Target, a bacterial mRNA interferase: MMRRGDIHAVDLDPGRGSEANKRRPAIIVSNDAANATAARLGRGVLTVVPVTSNIDRVYPFQVLLPAAVTGLARDSKAQAEQVRSIAVERVGERLGVVPNAIMLEVADALRLHLGL

Starting binder, a nanobody: QVQLVESGGGSVQAGGSLRLSCAASGYTSRLYFVGWFRQAPGKEREGVAALRVSVGVAYYADSVKGRFTVSLDNAKNTVYLQMNSLKPEDTALYYCAAAVSRSWYGLRPEQFDYWGQGTQVTVSA

Backbone model:
């Protein structure tokens, strides 16, 4: 159920300063072998990229997520600079999916931000 | 390097239609956005329409929404602007533009890295 490229509601609290917080959409970016293991055990971690509907400015380490192709309620952006590990218990319902072409852009944004 | 060459401009009476073409050549595999800007005499260059290349999602200035359609033919590396219900205020030099960055601040010239030389569109009352 939790696959790389799926968008789920995720509880990101608590956060500090400029960290993404609250319950919001996030893209699962961890590989599916790891995702399947965490799901099977009911414990462990996933890696996610938080999503926000604040798209006034989309930086090179962020990715615009059109509602029309993702199933999100509004045009949004993926914040690769907010990538984080979360406990599998924090993952809620599936809200949508990122098309493969856009997942390549998310991967590029992560590489850019992480210096890889 | 990317080269952009526009064509299809011309003169038309109000209510008419024109289709602009922009042939892209060179290193086009990294283009994230392609689109159209325009500049009327004495005014600043303004965004008209853009496409997100990877998924074909279009963005339009409010002044042209519903009248203009941007599209891309990937096989020909050609972006089109179909302009319907033209008005005299659409008279401008139309530029094709392309961006290699996924940055987005709306339809702003600062986001675009490559520009064509422009094609004139003149709409008579």
């Amino acid at each position: 159920m939790m696959r790389r490229g799926d968008i789920h509601a995720v509880d990101l609290d608590p956060g500090r300063g400029s960290e993404a917080n609250k319950r919001r959409p996030a893209i699962i970016v961890s590989n599916d072998a790891a995702n399947a293991t965490a799901a099977r055990l009911g414990r462990g971690v996933l890696t996610v990229v938080p999503v926000t509907s604040n798209i006034d400015r989309v930086y090179p380490f962020q990715v615009l997520l059109p509602a029309a192709v993702t199933g999100l309620a509004r045009d949004s952006k993926a914040q690769a600079e907010q990538v984080r590990s979360i406990a599998v218990e924090r993952v809620g319902e599936r809200l949508g999916v990122v098309p493969n072409a856009i997942m390549l852009e998310v991967a590029d944004a992560l590489r850019l931000h992480l210096g890889l | 390097q990317v080269q952009l060459v526009e064509s299809g401009g011309g003169s038309v009476q109000a209510g008419g239609s024109l289709r602009l073409s922009c042939a892209a050549s060179g290193y086009t595999s990294r283009l994230y956005f392609v689109g159209w800007f325009r500049q009327a005499p004495g005014k600043e260059r303004e965004g008209v329409a853009a496409l997100r290349v990877s998924v074909g999602v279009a963005y339009y200035a409010d002044s042209v929404k519903g009248r203009f359609t941007v599209s891309l033919d990937n096989a020909k590396n050609t972006v089109y602007l179909q302009m319907n219900s033209l008005k005299p205020e659409d008279t401008a030099l139309y530029y094709c533009a392309a961006a290699v960055s996924r940055s987005w601040y709306g339809l702003r010239p600062e986001q675009f890295d490559y520009w064509g030389q422009g094609t004139q569109v003149t709409v008579s009352a």

The site combines loop, strand and helix. A loop of the target presents Arg57, Val58, Tyr59 and Pro60. Strand residue Leu64 forms a nonpolar patch with Pro66, Val69 and Ile102, and the helix carrying Ile102 continues to the acidic Glu105 and Asp108. The nanobody meets this surface with its binding loops, CDR1, CDR2 and CDR3. Residues are numbered sequentially along each chain, not by an antibody scheme.

Every structure and every change in binding described here is computed, and none has been checked by measurement. Each round mutates the current lead, the best design so far, and is judged against it.

## Round 1: Tyr32 to Asn

True or false: changing Tyr32 to Asn would cost the binder some of its binding to the target.

Prediction: True, and the loss is large. In the starting design, this CDR1 tyrosine lies against the target's Glu105. With asparagine, the binder cannot be placed reliably on the target, so there are no new contacts to compare. The shorter side chain may simply lack the reach to cover the glutamate. Tyr32 stays.

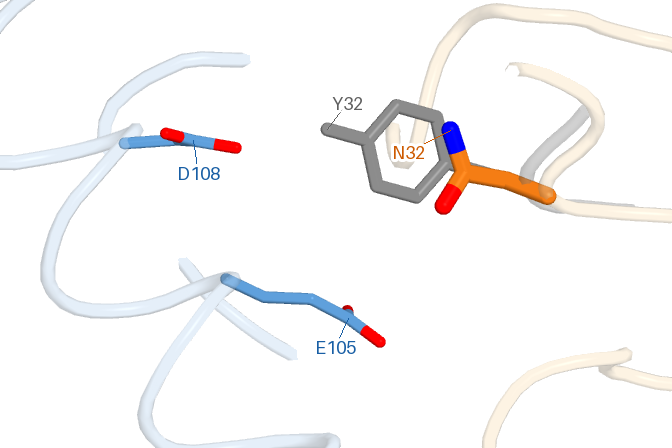
Tyr32 to Asn beside target Glu105 and Asp108, with the old side chain in gray, the new one in orange and the target's residues in blue. The close-ups each come from a single predicted structure, whose polar contacts are dashed; the text goes by what most predictions agree on, which may be fewer bonds.

## Round 2: Tyr105 to Val

After Tyr105 to Val, does the binder bind the target more or less avidly?

Prediction: Apparently neither; binding looks unchanged. Tyr105, in CDR3, rests against the target's Arg57 and hydrogen-bonds to it. Valine keeps the packing but has no hydroxyl for the bond, which suggests that the bond adds little. With nothing gained, the starting design remains the current lead.

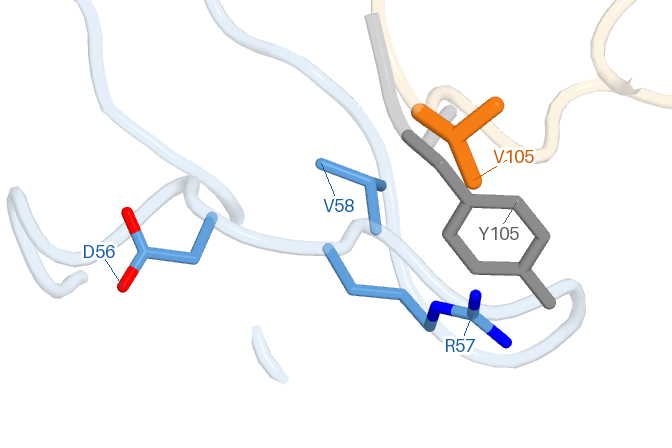
Tyr105 to Val, with target Asp56, Arg57 and Val58.

## Round 3: Tyr59 to Phe

Is the variant with the binder's Tyr59 changed to Phe going to bind the target worse?

Prediction: Yes, far worse. This CDR2 tyrosine sits against the target's Leu64. Phenylalanine lacks only the hydroxyl, yet the variant yields no trustworthy model of the complex. The hydroxyl may matter, although the contacts do not show why. The tyrosine is kept.

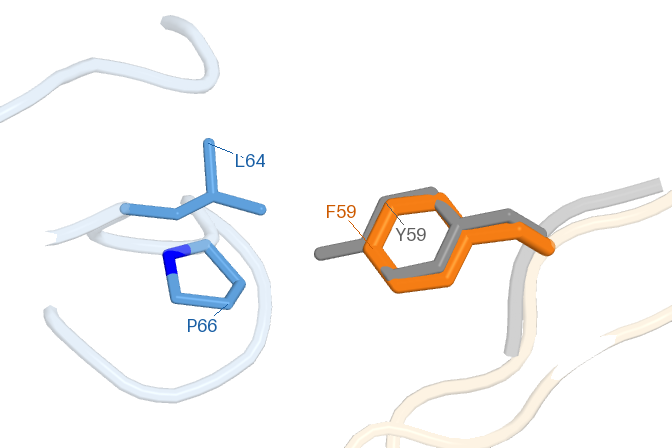
The binder's Tyr59 to Phe, with target Leu64 and Pro66.

## Round 4: Gln111 to Thr

True or false: Gln111 to Thr would weaken the binder's hold on the target.

Prediction: False; it gains binding. Neither residue makes a lasting contact with the target from this CDR3 position. Elsewhere, the binder's Phe33 now settles against target Leu64, so the benefit may be indirect, perhaps through a shift in how the loops sit. Thr111 is carried forward.

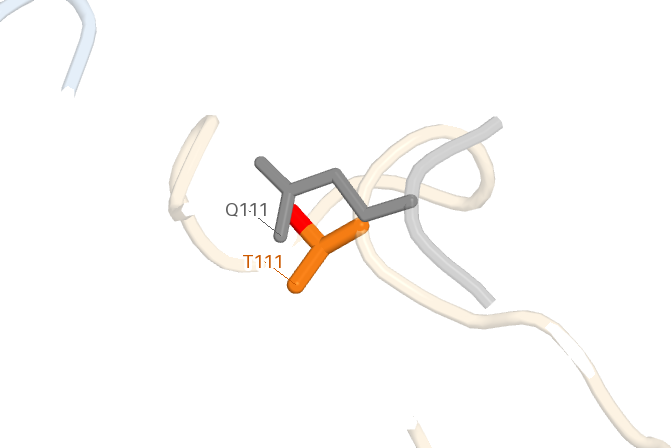
Gln111 to Thr, with no target residue near enough to be drawn.

## Round 5: Ser103 to Ala

After Ser103 to Ala, is the target bound more or less avidly?

Prediction: More avidly, it seems. In the current lead, this CDR3 serine only grazes the target's Val58, Tyr59 and Pro60. Alanine nestles against Pro60, and the binder's Tyr105 gains contact with target Tyr59. A small nonpolar side chain probably suits the proline ring better than a hydroxyl, which is costly to take out of water. Ala103 joins Thr111 in the current lead.

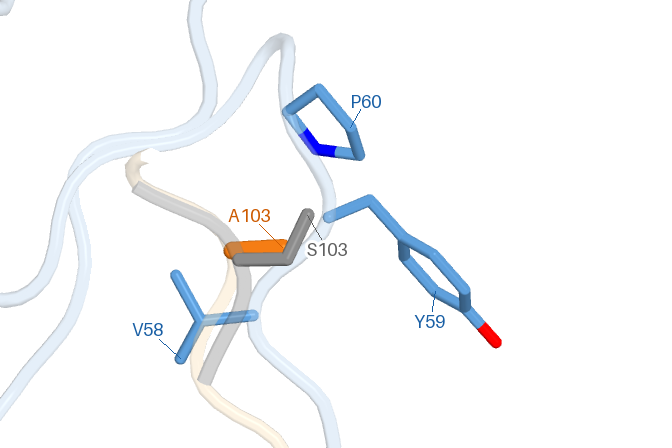
Ser103 to Ala, with target Val58, Tyr59 and Pro60.

## Round 6: Trp104 to Val

Is the Trp104 to Val variant going to bind the target worse?

Prediction: Yes, by a wide margin. Trp104, in CDR3, covers the target's Val58 and Leu64, and its backbone hydrogen-bonds to that of Val58. Valine only brushes Val58, and the backbone bond disappears. The binder's Arg52 also loses touch with target Ile102, as does its Tyr105 with target Tyr59. A broad aromatic side chain seems to hold this part of the loop in place. Trp104 stays.

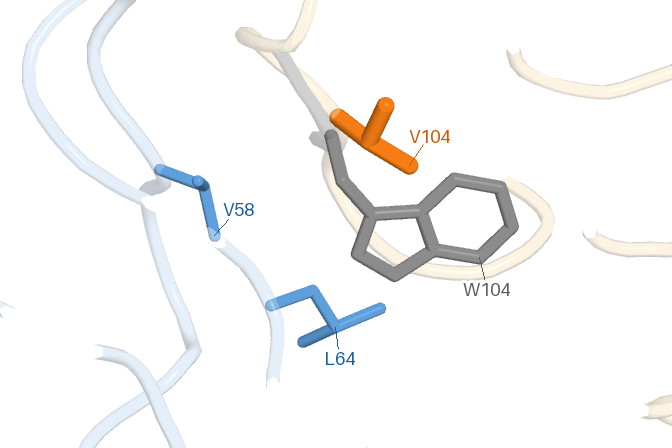
Trp104 to Val, with target Val58 and Leu64.

## Round 7: Val55 to Ile

True or false: Val55 to Ile would cost the binder some binding.

Prediction: True, binding is lost. Val55, in CDR2, touches the target's Ile102. Isoleucine keeps that contact and also reaches target Pro66, but the binder's Phe33 comes away from target Leu64. The extra carbon may nudge the binder out of its fit, so that a local gain is paid for elsewhere. Val55 is retained.

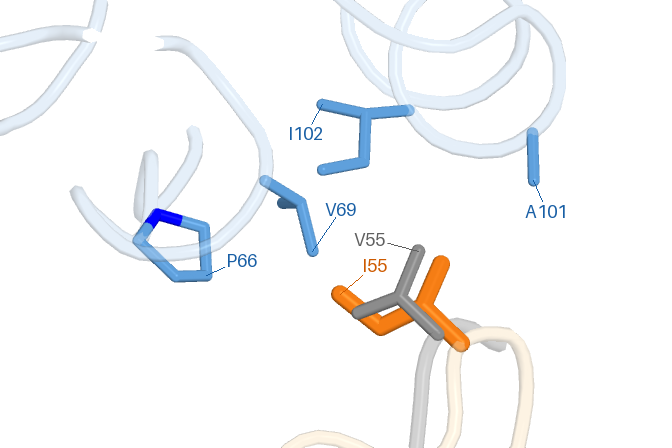
Val55 to Ile, with target Pro66, Val69, Ala101 and Ile102.

## Round 8: Tyr105 to Phe

After Tyr105 to Phe, does the binder hold the target more or less tightly?

Prediction: Apparently neither. In the current lead, this CDR3 tyrosine lies against the target's Arg57 and Tyr59, without its earlier hydrogen bond. Phenylalanine meets the same residues, again suggesting that the hydroxyl is dispensable here. The mutation is not carried forward.

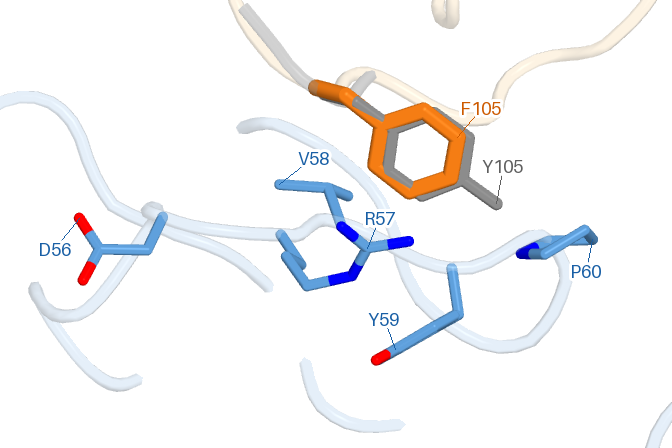
Tyr105 to Phe, with the target loop from Asp56 to Pro60.

## Round 9: Ala103 to Met

Will the Ala103 to Met variant bind the target worse?

Prediction: Yes, much worse. Alanine at this CDR3 position touches the target's Pro60, while methionine reaches target Tyr59 as well. The binder's Arg102 gains contact with target Glu105, but its Arg52 leaves target Ile102 and its Tyr105 leaves target Tyr59. Since alanine also outperforms serine, the likely reading is a tight space that welcomes a nonpolar group only if it is small. Ala103 stays.

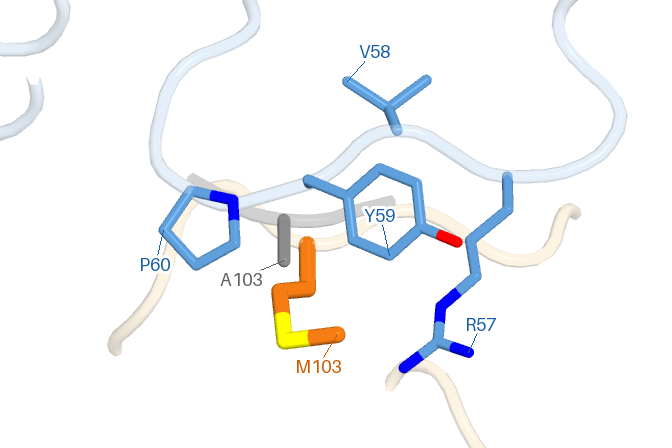
Ala103 to Met, with target Arg57, Val58, Tyr59 and Pro60.

## Round 10: Phe33 to Trp

True or false: Phe33 to Trp would reduce binding to the target.

Prediction: False; binding is retained at about the same level. Either ring at this CDR1 position leans on the target's Leu64. There appears to be room for tryptophan, but its extra surface finds no new partner. The current lead keeps Phe33.

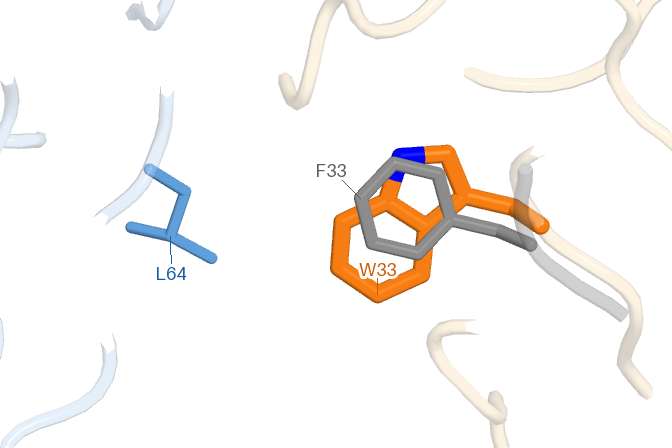
Phe33 to Trp, with target Leu64.

## Round 11: Val57 to Ser and Arg108 to Thr

After Val57 to Ser and Arg108 to Thr together, does the binder bind more or less avidly?

Prediction: Far less avidly, it seems. The binder's Val57, in CDR2, contacts the target's Pro66 and Val69, whereas serine keeps only Pro66. In CDR3, the binder's Arg108 sits near the target's Arg57, another positive charge. Threonine removes that pairing and makes no stable contact itself, while the binder's Glu110 forms a salt bridge with target Arg57.

The change in charge looks helpful, so a polar serine on the nonpolar patch is the more natural suspect. Neither mutation is tested alone, however, so the cause stays open. Both are dropped.

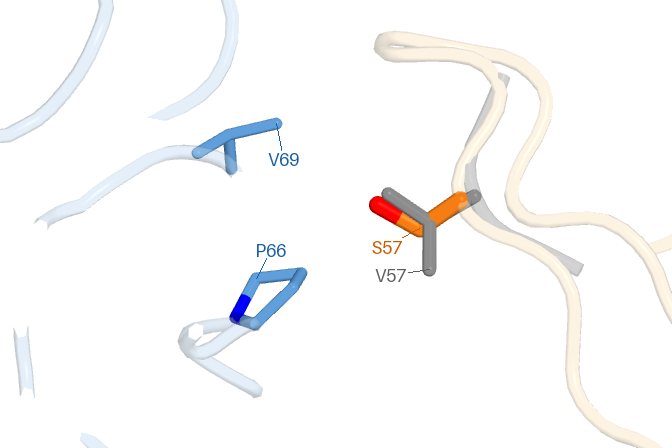
The binder's Val57 to Ser, with target Pro66 and Val69.

## Round 12: Tyr105 to Ile

Is the Tyr105 to Ile variant going to bind the target worse?

Prediction: No, about equally. Isoleucine keeps this CDR3 position against the target's Arg57 but gives up target Tyr59, and the binder's Arg52 slips off target Ile102. Valine, phenylalanine and isoleucine all fare much like tyrosine, so some nonpolar surface against the arginine may be enough. Tyr105 remains.

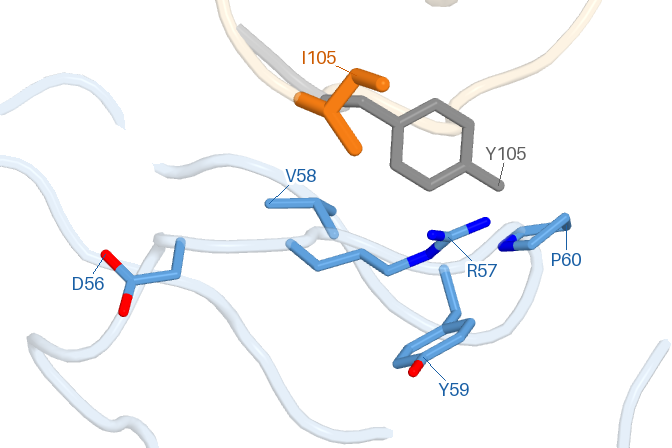
Tyr105 to Ile, with the target loop from Asp56 to Pro60.

## Round 13: Arg52 to Tyr and Ala58 to Pro

True or false: combining Arg52 to Tyr with Ala58 to Pro would cost the binder some of its binding.

Prediction: False; it gains a great deal. Both positions are in CDR2. Arg52 hydrogen-bonds to the backbone of the target's Leu64, touches Leu64 and Ile102, and forms a salt bridge with Glu105. Tyrosine preserves the backbone bond and the packing, trades the salt bridge for a hydrogen bond, and also lies against target Pro66 and Glu105. Elsewhere, the binder's Arg102 gains contact with Glu105, while its Tyr105 parts from target Tyr59.

A ring tipped with a hydroxyl plausibly suits this border between nonpolar and acidic surface. Position 58 has no lasting target contact before or after, but proline could stiffen the loop, so the credit belongs to the pair. Both mutations enter the current lead.

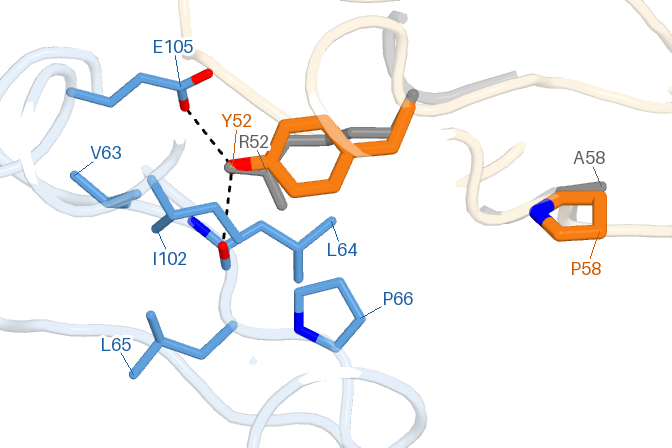
Arg52 to Tyr and Ala58 to Pro, with target Val63 through Pro66, Ile102 and Glu105.

## Round 14: Ser101 to Lys

After Ser101 to Lys, does the binder bind the target more or less avidly?

Prediction: Neither, it appears. This CDR3 serine just skims the target's Pro60, and lysine finds no steady partner. The binder's Tyr105 regains target Tyr59, with no clear benefit. Position 101 seems peripheral, and serine stays.

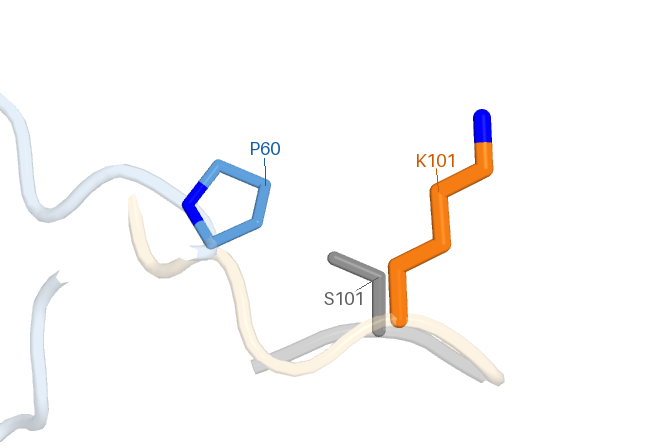
Ser101 to Lys, with target Pro60.

## Round 15: Tyr32 to Lys and Trp104 to Phe

Is the variant with Tyr32 to Lys and Trp104 to Phe going to bind the target worse?

Prediction: No, about equally. In CDR1, lysine lies along the target's Glu105 as tyrosine does, and adds a salt bridge to it. In CDR3, phenylalanine preserves tryptophan's contacts with target Val58 and Leu64, including the backbone bond that valine loses.

Other binder residues change partners. Arg102 now rests on target Pro60 and forms salt bridges with target Glu105 and Asp108, while Arg30 loses its salt bridge to Glu105 and Tyr52 loses its hydrogen bond and packing there. Gains and losses may cancel, although the separate effects of the mutations are unknown. Neither is carried forward.

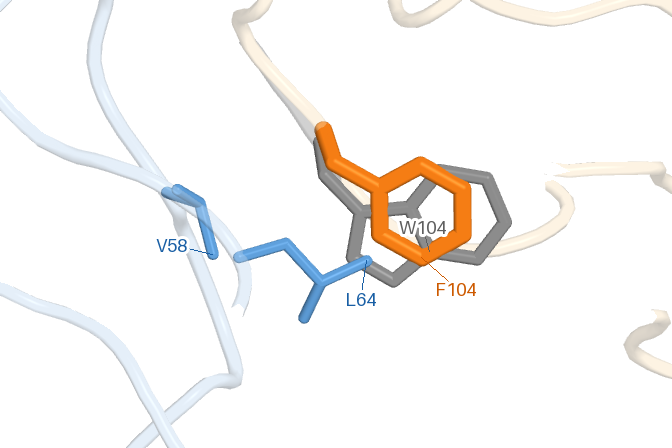
Trp104 to Phe, with target Val58 and Leu64.

## The resulting design

The overall best comes from round 13 and carries Arg52 to Tyr, Ala58 to Pro, Ser103 to Ala and Gln111 to Thr. It is predicted to bind far better than the starting design, and its interface is modelled with confidence.

Its sequence: QVQLVESGGGSVQAGGSLRLSCAASGYTSRLYFVGWFRQAPGKEREGVAALYVSVGVPYYADSVKGRFTVSLDNAKNTVYLQMNSLKPEDTALYYCAAAVSRAWYGLRPETFDYWGQGTQVTVSA

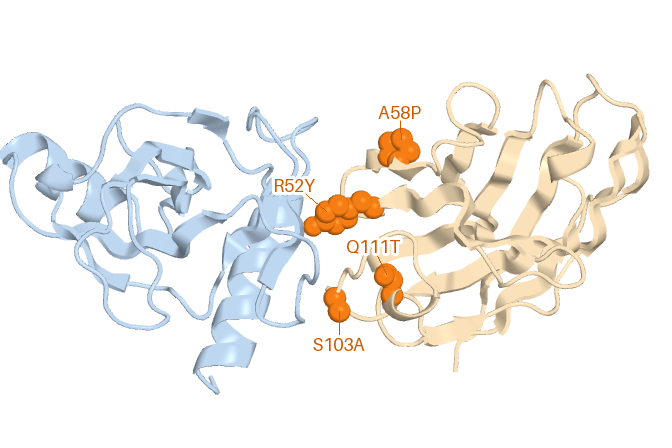
The whole final complex, with the target in pale blue, the binder in pale orange and the side chains that differ from the start as orange spheres.

## What this target wants from a binder

The predictions favor aromatic side chains around the target's Leu64, supplied by the binder's Phe33, Tyr52, Tyr59 and Trp104. Tyr52, favored together with Pro58, also hydrogen-bonds to the target. Beside these rings, the binder's compact Val55 and Val57 cover the nonpolar surface of target Pro66, Val69, Pro99 and Ile102.

Along the target's loop, the models favor a small nonpolar residue at binder position 103 and an aromatic one at 104, with hydrogen bonds from the binder's Arg102 and Trp104 to the target backbone. At the helix, target Glu105 draws positive or hydrogen-bonding partners in the binder's Arg30, Tyr52 and Ser54, and position 32 seems to need a side chain long enough to lie against it. Binder positions 33, 101 and 105 tolerate the substitutions tried, and Thr111 is favored without steadily touching the target.

The predictions argue against asparagine at binder position 32, valine at 104, extra bulk at 55 or 103, loss of the hydroxyl at 59, and the combination of Ser57 with Thr108. They favor additional contact only when the rest of the interface can accommodate it.